Reading a helical face: designing a minibinder against an ESAT-6-like protein

A tyrosine stands out on the surface we were trying to cover. It sits on a helix among leucines and alanines, and it offers a broad aromatic ring with a polar hydroxyl at its tip. The target is an ESAT-6-like protein from unclassified Oscillospiraceae, and the binder is a minibinder of 90 residues. Every structure and every binding outcome below was computed; none was measured at the bench.

Target sequence: MGNDRIEIDFHAAMESADALDQIAADLENALNNSYGEAMMRLSESWKGTNASFYQEKAAALMEQIQGSVNQIRSGAEEVRRTANRIHKAELLARTLAEARNY
Starting binder sequence: MSKISKEDLLKLLKLGLEIVSQYPGMEEAKKVFKALIEGAESSDDPDARADILKFAEALMEIVPIRGDNLDEEVKEMIEEFAKEMKKLLQ

Here is the predicted structure of the unmutated complex.
Amino acid sequence: MGNDRIEIDFHAAMESADALDQIAADLENALNNSYGEAMMRLSESWKGTNASFYQEKAAALMEQIQGSVNQIRSGAEEVRRTANRIHKAELLARTLAEARNY
Amino acid sequence: MSKISKEDLLKLLKLGLEIVSQYPGMEEAKKVFKALIEGAESSDDPDARADILKFAEALMEIVPIRGDNLDEEVKEMIEEFAKEMKKLLQ
């Protein structure tokens, strides 16, 4: 009951953090290898005064999405830190309970 | 390469703008779609239209759209956008 449940909950939390990192990696890949490349190509083919408005808005969105990538990664690290704290606390509580049971 | 009509491109871009307008955190994406619509309206260059279409495809890849709490009308608009994008990219 104690060890199996503690390790199952810990691994589930770590899997959730890994899933967040995968989401961040997929979004970063789309940002750099699809959006950024398409943004540059359109900037080269689209000329005129309207192009400067497009370039400003496209760059601003790119910065916003990079910020979202960073936030997702920070969230994954917070999940890991919290899971480690809970894991250690649960192992200590099990150890204290076992000491009482002789 | 398919030749993209201005009318078809504008319809797609306006649908994209309507889709992102359903999400409160998408103000920058709305601004990009509006800029693309202005560019598509002012340009007679077919190469620019093709690049605008490719950029609109990439733009929708970075706009996270969740299905769990979406209204059925929004889900239908997303499906229509994908269908029209495939048609124009043929």
């Amino acid at each position: 009951m104690g060890n199996d449940r503690i390790e199952i909950d810990f691994h589930a939390a770590m899997e959730s953090a890994d899933a967040l990192d995968q989401i961040a990696a997929d979004l970063e890949n789309a940002l750099n290898n699809s959006y950024g490349e398409a943004m540059m190509r359109l900037s080269e083919s689209w000329k005129g005064t309207n192009a400067s408005f497009y370039q400003e808005k496209a760059a601003a969105l790119m910065e916003q999405i990079q910020g979202s990538v960073n936030q997702i990664r920070s969230g994954a690290e917070e999940v890991r830190r919290t899971a480690n704290r809970i894991h250690k606390a649960e192992l200590l509580a099990r150890t204290l309970a076992e000491a009482r049971n002789y | 390469m398919s030749k993209i009509s201005k009318e078809d491109l504008l319809k797609l871009l306006k649908l994209g703008l309507e889709i992102v307008s359903q999400y409160p955190g998408m103000e920058e994406a709305k601004k990009v779609f509006k800029a693309l619509i202005e560019g598509a309206e002012s340009s007679d260059d077919p190469d620019a239209r093709a690049d605008i279409l490719k950029f609109a495809e990439a733009l929708m890849e970075i706009v996270p759209i969740r299905g769990d709490n979406l209204d059925e009308e929004v889900k239908e608009m997303i499906e229509e956008f994908a269908k029209e994008m495939k048609k124009l990219l043929q």

That tyrosine is the target's Tyr35. In the starting model, Phe55, Leu59 and Ile62 of the binder's helix 3 all touched it. Helix 2 of the binder covered the target's Tyr54, Lys57 and Leu61. Around this greasy middle lay polar contacts to the target's Ser34, Arg41, Ser45, Asn50 and Gln64. A mutation such as D51E replaces the binder's Asp51 with Glu. Each round altered the running best, and its mutations were carried forward only if the prediction improved.

The opening round combined D51E, A58V and E61G, all in helix 3. The interaction made by this variant was predicted to lose a great deal of strength against the running best, so the starting design stood. Asp51 had touched the target's Arg41 and Leu42 and hydrogen-bonded to Ser45; Glu51 formed a salt bridge with Arg41 instead. Val58 reached Tyr35 and Ala38 as well as Ser34, but Gly61 lost Glu61's hydrogen bond to Ser34. Leu59 also came away from Tyr35, and Ile62 from Leu31 and Leu61. Glycine has no side chain to replace the lost bond, which may be part of the cost, though the three changes cannot be separated.

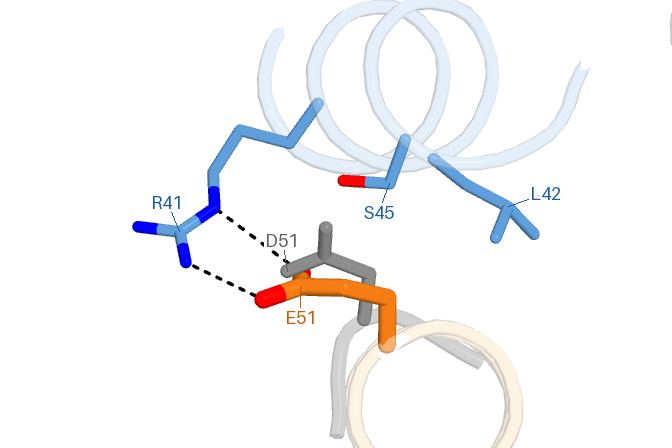
Close-up of D51E, with the old side chain in gray, the new one in orange and the target's Arg41, Leu42 and Ser45 in blue. Here and below, any dashes link polar atoms that lie close in one sampled model; the text counts only contacts that most of the models share.

The next round tried A29L and K31W in helix 2 with I62Y in helix 3. Predicted effect: strongly unfavorable for binding, and nothing was kept. Ala29 had rested on the target's Leu61, Lys31 on Lys57, and Ile62 on Leu27, Ala30, Leu31, Tyr35 and Leu61. The model could not place the new side chains reliably, so their contacts are unknown. All three are bulkier than what they replaced, and crowding is a reasonable guess for the group.

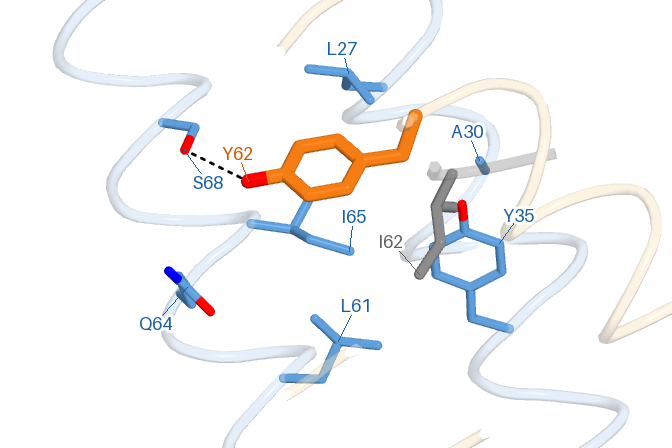
Close-up of I62Y beside the target's Leu27, Ala30, Tyr35, Leu61, Gln64, Ile65 and Ser68.

Another triple followed: E28N and L36M in helix 2, and A58M in helix 3. The predicted change in binding was a large decrease, and the running best did not move. Glu28 had lain against the target's Leu61 and Gln64, Leu36 against Tyr54, and Ala58 against Ser34. No dependable pose came back for the replacements. Methionine is much larger than alanine, so position 58 may have been overfilled, but the round does not isolate it.

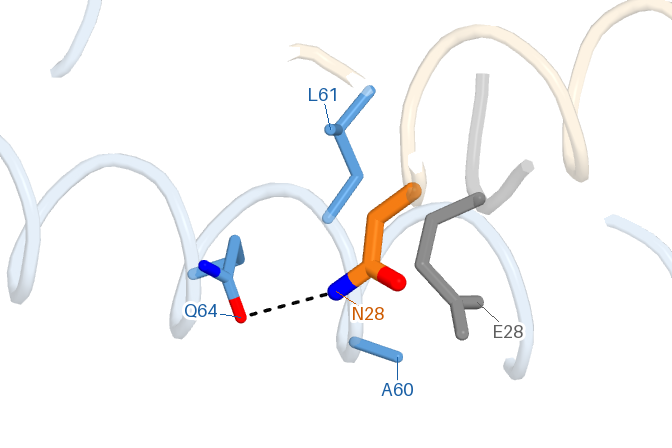
Close-up of E28N beside the target's Ala60, Leu61 and Gln64.

Then came A35L in helix 2 with I52L and L59Y in helix 3. As a result of these mutations, affinity toward the target was predicted to be lost by a wide margin, and all three were dropped. Ala35 had touched the target's Tyr54, Ile52 had touched Leu42, and Leu59 had touched Tyr35. The new contacts could not be modelled with confidence. These swaps stay mostly greasy, so shape, rather than polarity, is the likelier problem.

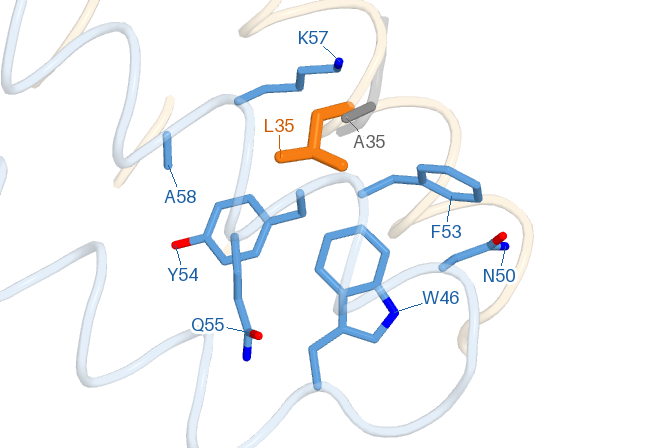
Close-up of A35L, laid onto the earlier design's pose, beside the target's Trp46, Asn50, Phe53, Tyr54, Gln55, Lys57 and Ala58.

A single mutation came next: E61I, in helix 3. In this variant the binder's hold on the target was predicted to be far weaker, and Glu61 was retained. That glutamate had hydrogen-bonded to the target's Ser34. Where Ile61 would settle is uncertain, but its side chain cannot hydrogen-bond, so the loss of that bond probably counted.

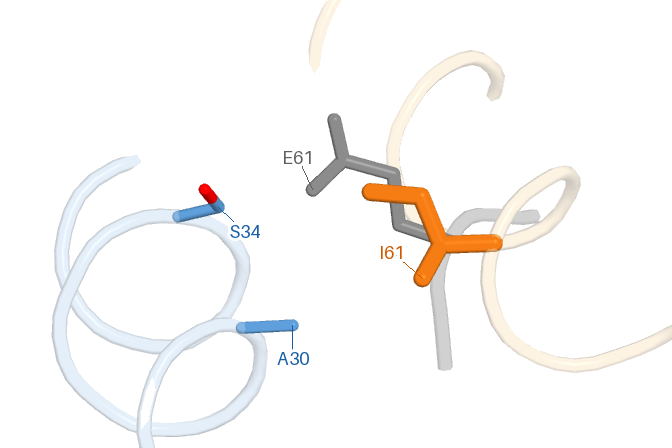
Close-up of E61I, laid onto the earlier design's pose, beside the target's Ala30 and Ser34.

F55Y, also in helix 3, was tested alone. The variant was predicted to leave this binder much less able to bind the target, and it was set aside. Phe55 had filled a pocket lined by the target's Tyr35, Ala38, Met39, Leu42 and Tyr54. Tyr55 received no trustworthy placement. Tyrosine keeps the ring but adds a hydroxyl, and a polar group is probably unwelcome in such greasy surroundings.

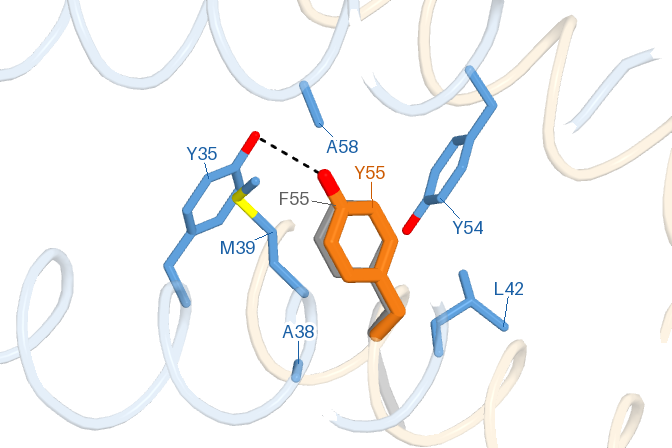
Close-up of F55Y beside the target's Tyr35, Ala38, Met39, Leu42, Tyr54 and Ala58.

K54A removed a positive charge from helix 3. The interaction made by the K54A variant was predicted to lose much of its strength against the running best, and Lys54 stayed. The result is surprising, because Lys54 had sat near the target's Arg41, a like charge that should repel it. Ala54 could not be placed with confidence, and the known contacts do not explain the loss.

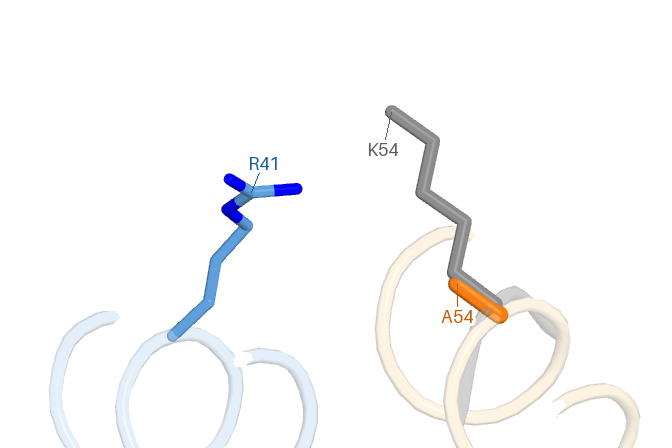
Close-up of K54A beside the target's Arg41.

V32E put a charge into helix 2. Predicted effect: strongly unfavorable for binding, so Val32 remained. Valine had rested on the target's Lys57 and Leu61. A glutamate might be expected to please the lysine, yet no reliable pose emerged for it. The likely cost is setting a charged group where a greasy one had met Leu61.

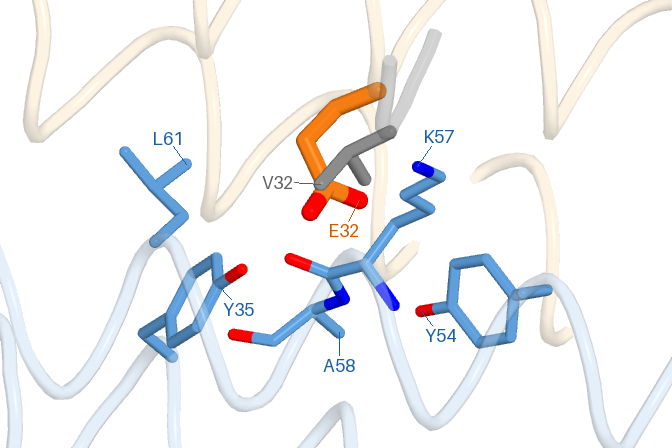
Close-up of V32E beside the target's Tyr35, Tyr54, Lys57, Ala58 and Leu61.

The following round grouped G25L, in a loop, with L36Y in helix 2 and L59E in helix 3. The predicted change in binding was a large decrease, and the group was discarded. The backbone of Gly25 had hydrogen-bonded to the target's Gln64, Leu36 had touched Tyr54, and Leu59 had touched Tyr35. The new arrangement was too uncertain to read. A charge at position 59, facing a tyrosine ring, is one plausible fault among three.

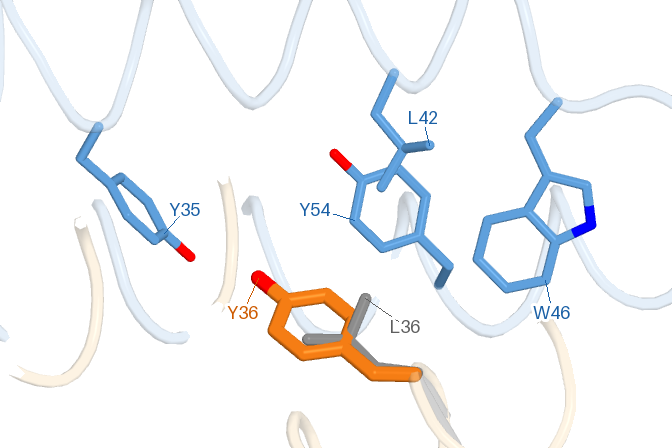
Close-up of L36Y, laid onto the earlier design's pose, beside the target's Tyr35, Leu42, Trp46 and Tyr54.

A58G made a very small change in helix 3. As a result of A58G, affinity toward the target was predicted to be lost, again by a wide margin, and Ala58 was kept. Alanine had touched the target's Ser34 through its one methyl group. The pose of Gly58 was not dependable, but glycine lacks that methyl and also tends to loosen a helix, so either effect could be at work.

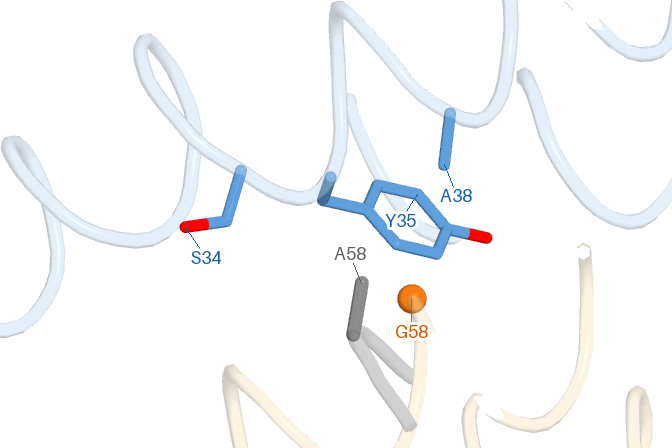
Close-up of A58G beside the target's Ser34, Tyr35 and Ala38.

D51L returned to a position already tried in company, this time alone. In the D51L variant the binder's hold on the target was predicted to be far weaker, and Asp51 survived. The aspartate had lain against the target's Arg41 and Leu42 and hydrogen-bonded to Ser45. Leu51 had no pose worth trusting. Leucine can offer neither the negative charge nor the hydrogen bond, which probably explains much of the loss.

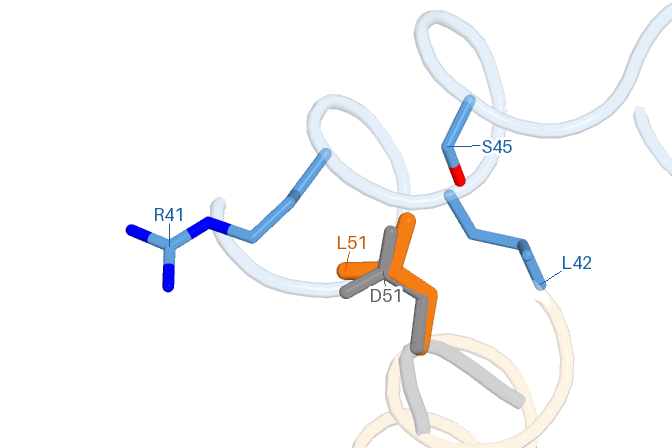
Close-up of D51L, laid onto the earlier design's pose, beside the target's Arg41, Leu42 and Ser45.

L36Q in helix 2 was then joined with A58E and E61K in helix 3. This variant was predicted to leave the binder much less able to bind the target, and none of it was adopted. Leu36 had touched the target's Tyr54, Ala58 had touched Ser34, and Glu61 had hydrogen-bonded to Ser34. The replacements could not be located with confidence. All three put a longer polar or charged side chain at the interface, a likely burden that the round cannot assign to one position.

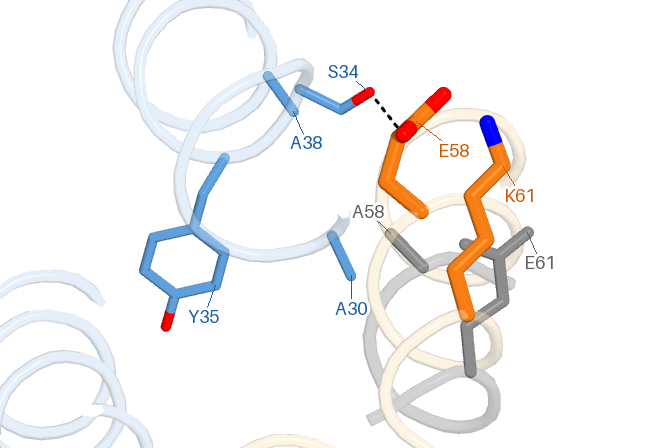
Close-up of A58E and E61K beside the target's Ala30, Ser34, Tyr35 and Ala38.

E38H, in helix 2, concerned the rim. The interaction made by the E38H variant was predicted to lose strength against the running best, plainly but less drastically than in the rounds before, and Glu38 stayed. Both the old and the new side chain made only marginal contact with the target's Asn50. Elsewhere, Ala29 lost its touch on the target's Leu61, and Ile62 lost Ala30 and Leu61. Why a change at the rim should disturb them is not evident from the contacts.

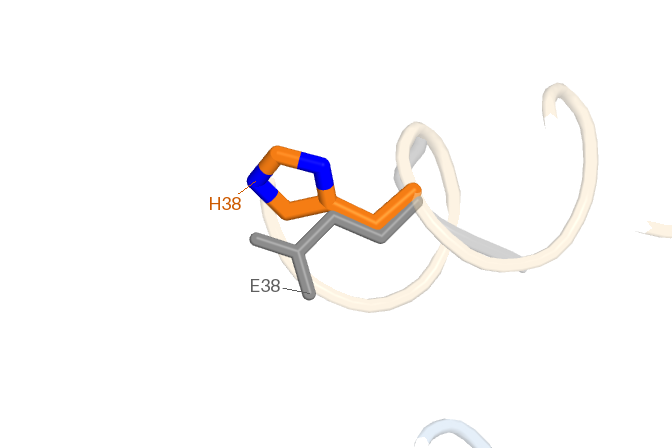
Close-up of E38H, where no target residue is close enough to be drawn.

A48V enlarged a small side chain in helix 3. Predicted effect: favorable for binding, by a clear margin, and Val48 entered the running best. Ala48 had been only at the edge of the target's Leu42 and Ser45, whereas Val48 rested on Ser45 and Trp46. The extra greasy surface is the probable gain. In the same model, the binder's Lys31 now lay near the target's Lys57 as a like charge.

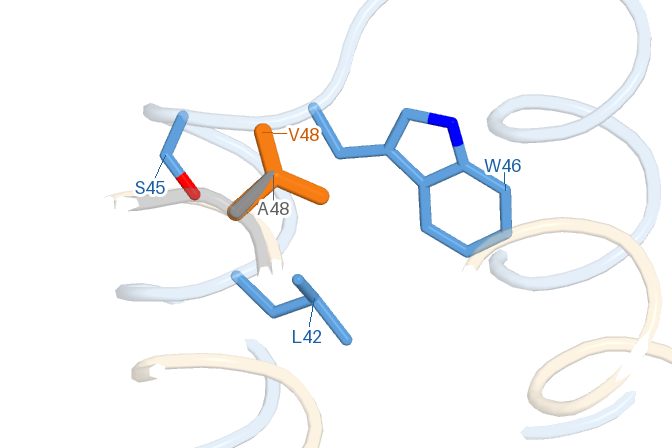
Close-up of A48V beside the target's Leu42, Ser45 and Trp46.

From this new running best, V48G, F55L and I62V trimmed three side chains in helix 3. The predicted change in binding was a large decrease, and the running best kept its Val48, Phe55 and Ile62. Gly48 gave up Ser45 and Trp46 for a faint contact with Leu42. Leu55 lost Leu42 but held Tyr35, Ala38, Met39 and Tyr54. Val62 kept the target's Ala30, Tyr35 and Ile65 but lost Leu27 and Leu31. Less greasy surface all round is the simplest reading, with no way to divide the blame.

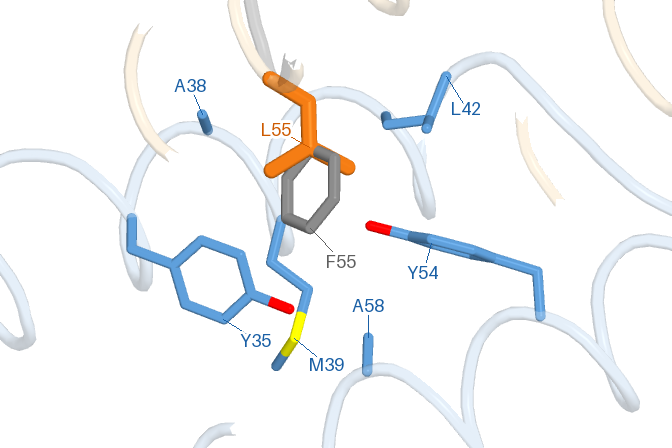
Close-up of F55L beside the target's Tyr35, Ala38, Met39, Leu42, Tyr54 and Ala58.

E28L and K31E in helix 2 were combined with D47E in helix 3. As a result of these mutations, affinity toward the target was predicted to be gained, again clearly, and all three were carried forward. Glu28 had touched only the target's Leu61; Leu28 touched Ala60, Leu61 and Gln64. Lys31 had faced Lys57 with a like charge, and Glu31 formed a salt bridge with it. Glu47 rested on Ser45, which Asp47 had scarcely reached. Trading repulsion for attraction at position 31 is an appealing reason, but the three were never tested apart.

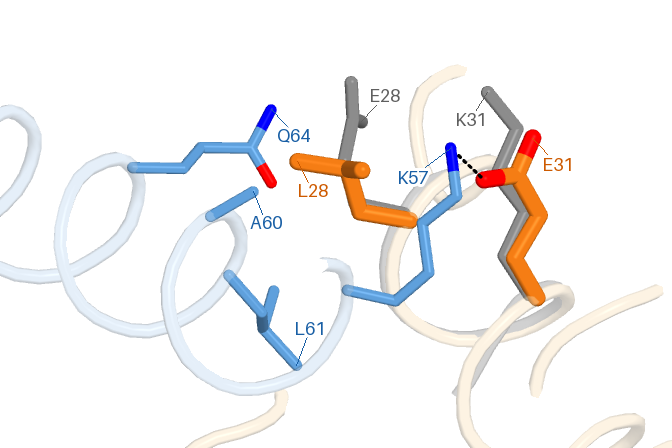
Close-up of E28L and K31E beside the target's Lys57, Ala60, Leu61 and Gln64.

That variant is the overall best. It carries A48V, E28L, K31E and D47E, and it was predicted to bind far better than the starting design, with a confidently modelled interface.

Final binder sequence: MSKISKEDLLKLLKLGLEIVSQYPGMELAKEVFKALIEGAESSDDPEVRADILKFAEALMEIVPIRGDNLDEEVKEMIEEFAKEMKKLLQ

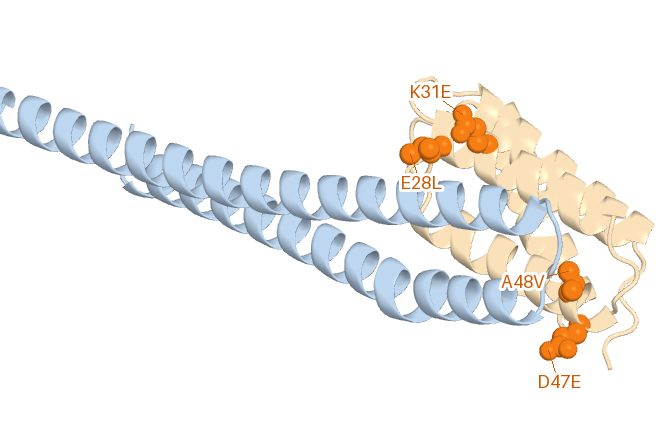
The whole final complex, with the target in pale blue, the binder in pale orange and the side chains that differ from the start shown as orange spheres.

What does this target want from a binder? The predictions favor a greasy core with well-placed charges around it. Position 55 should stay phenylalanine: tyrosine failed alone, and leucine failed in company. Position 32 favors valine over glutamate, and position 48 favors valine over alanine. Alanine suits position 58, where glycine failed alone and larger side chains failed only within groups.

Polar partners matter too. Asp51 serves Arg41 and Ser45, and Glu61 serves Ser34; greasy replacements at either place were predicted to be costly. Near Lys57, a negative charge at position 31 looks better than a positive one, and leucine at 28 and glutamate at 47 look useful, though these three were credited only together. Position matters as much as charge, since glutamate at 32, also beside Lys57, was predicted to do badly.

Leu36, Leu59 and Ile62 are best left greasy, and Gly25, Ala29, Ala35 and Ile52 left alone, but with less certainty, because they were changed only in groups. Keep Lys54 and Glu38 as well, even though the contacts do not say why. Above all, avoid polar groups in the pocket around Tyr35 and the loss of hydrogen bonds at its edge.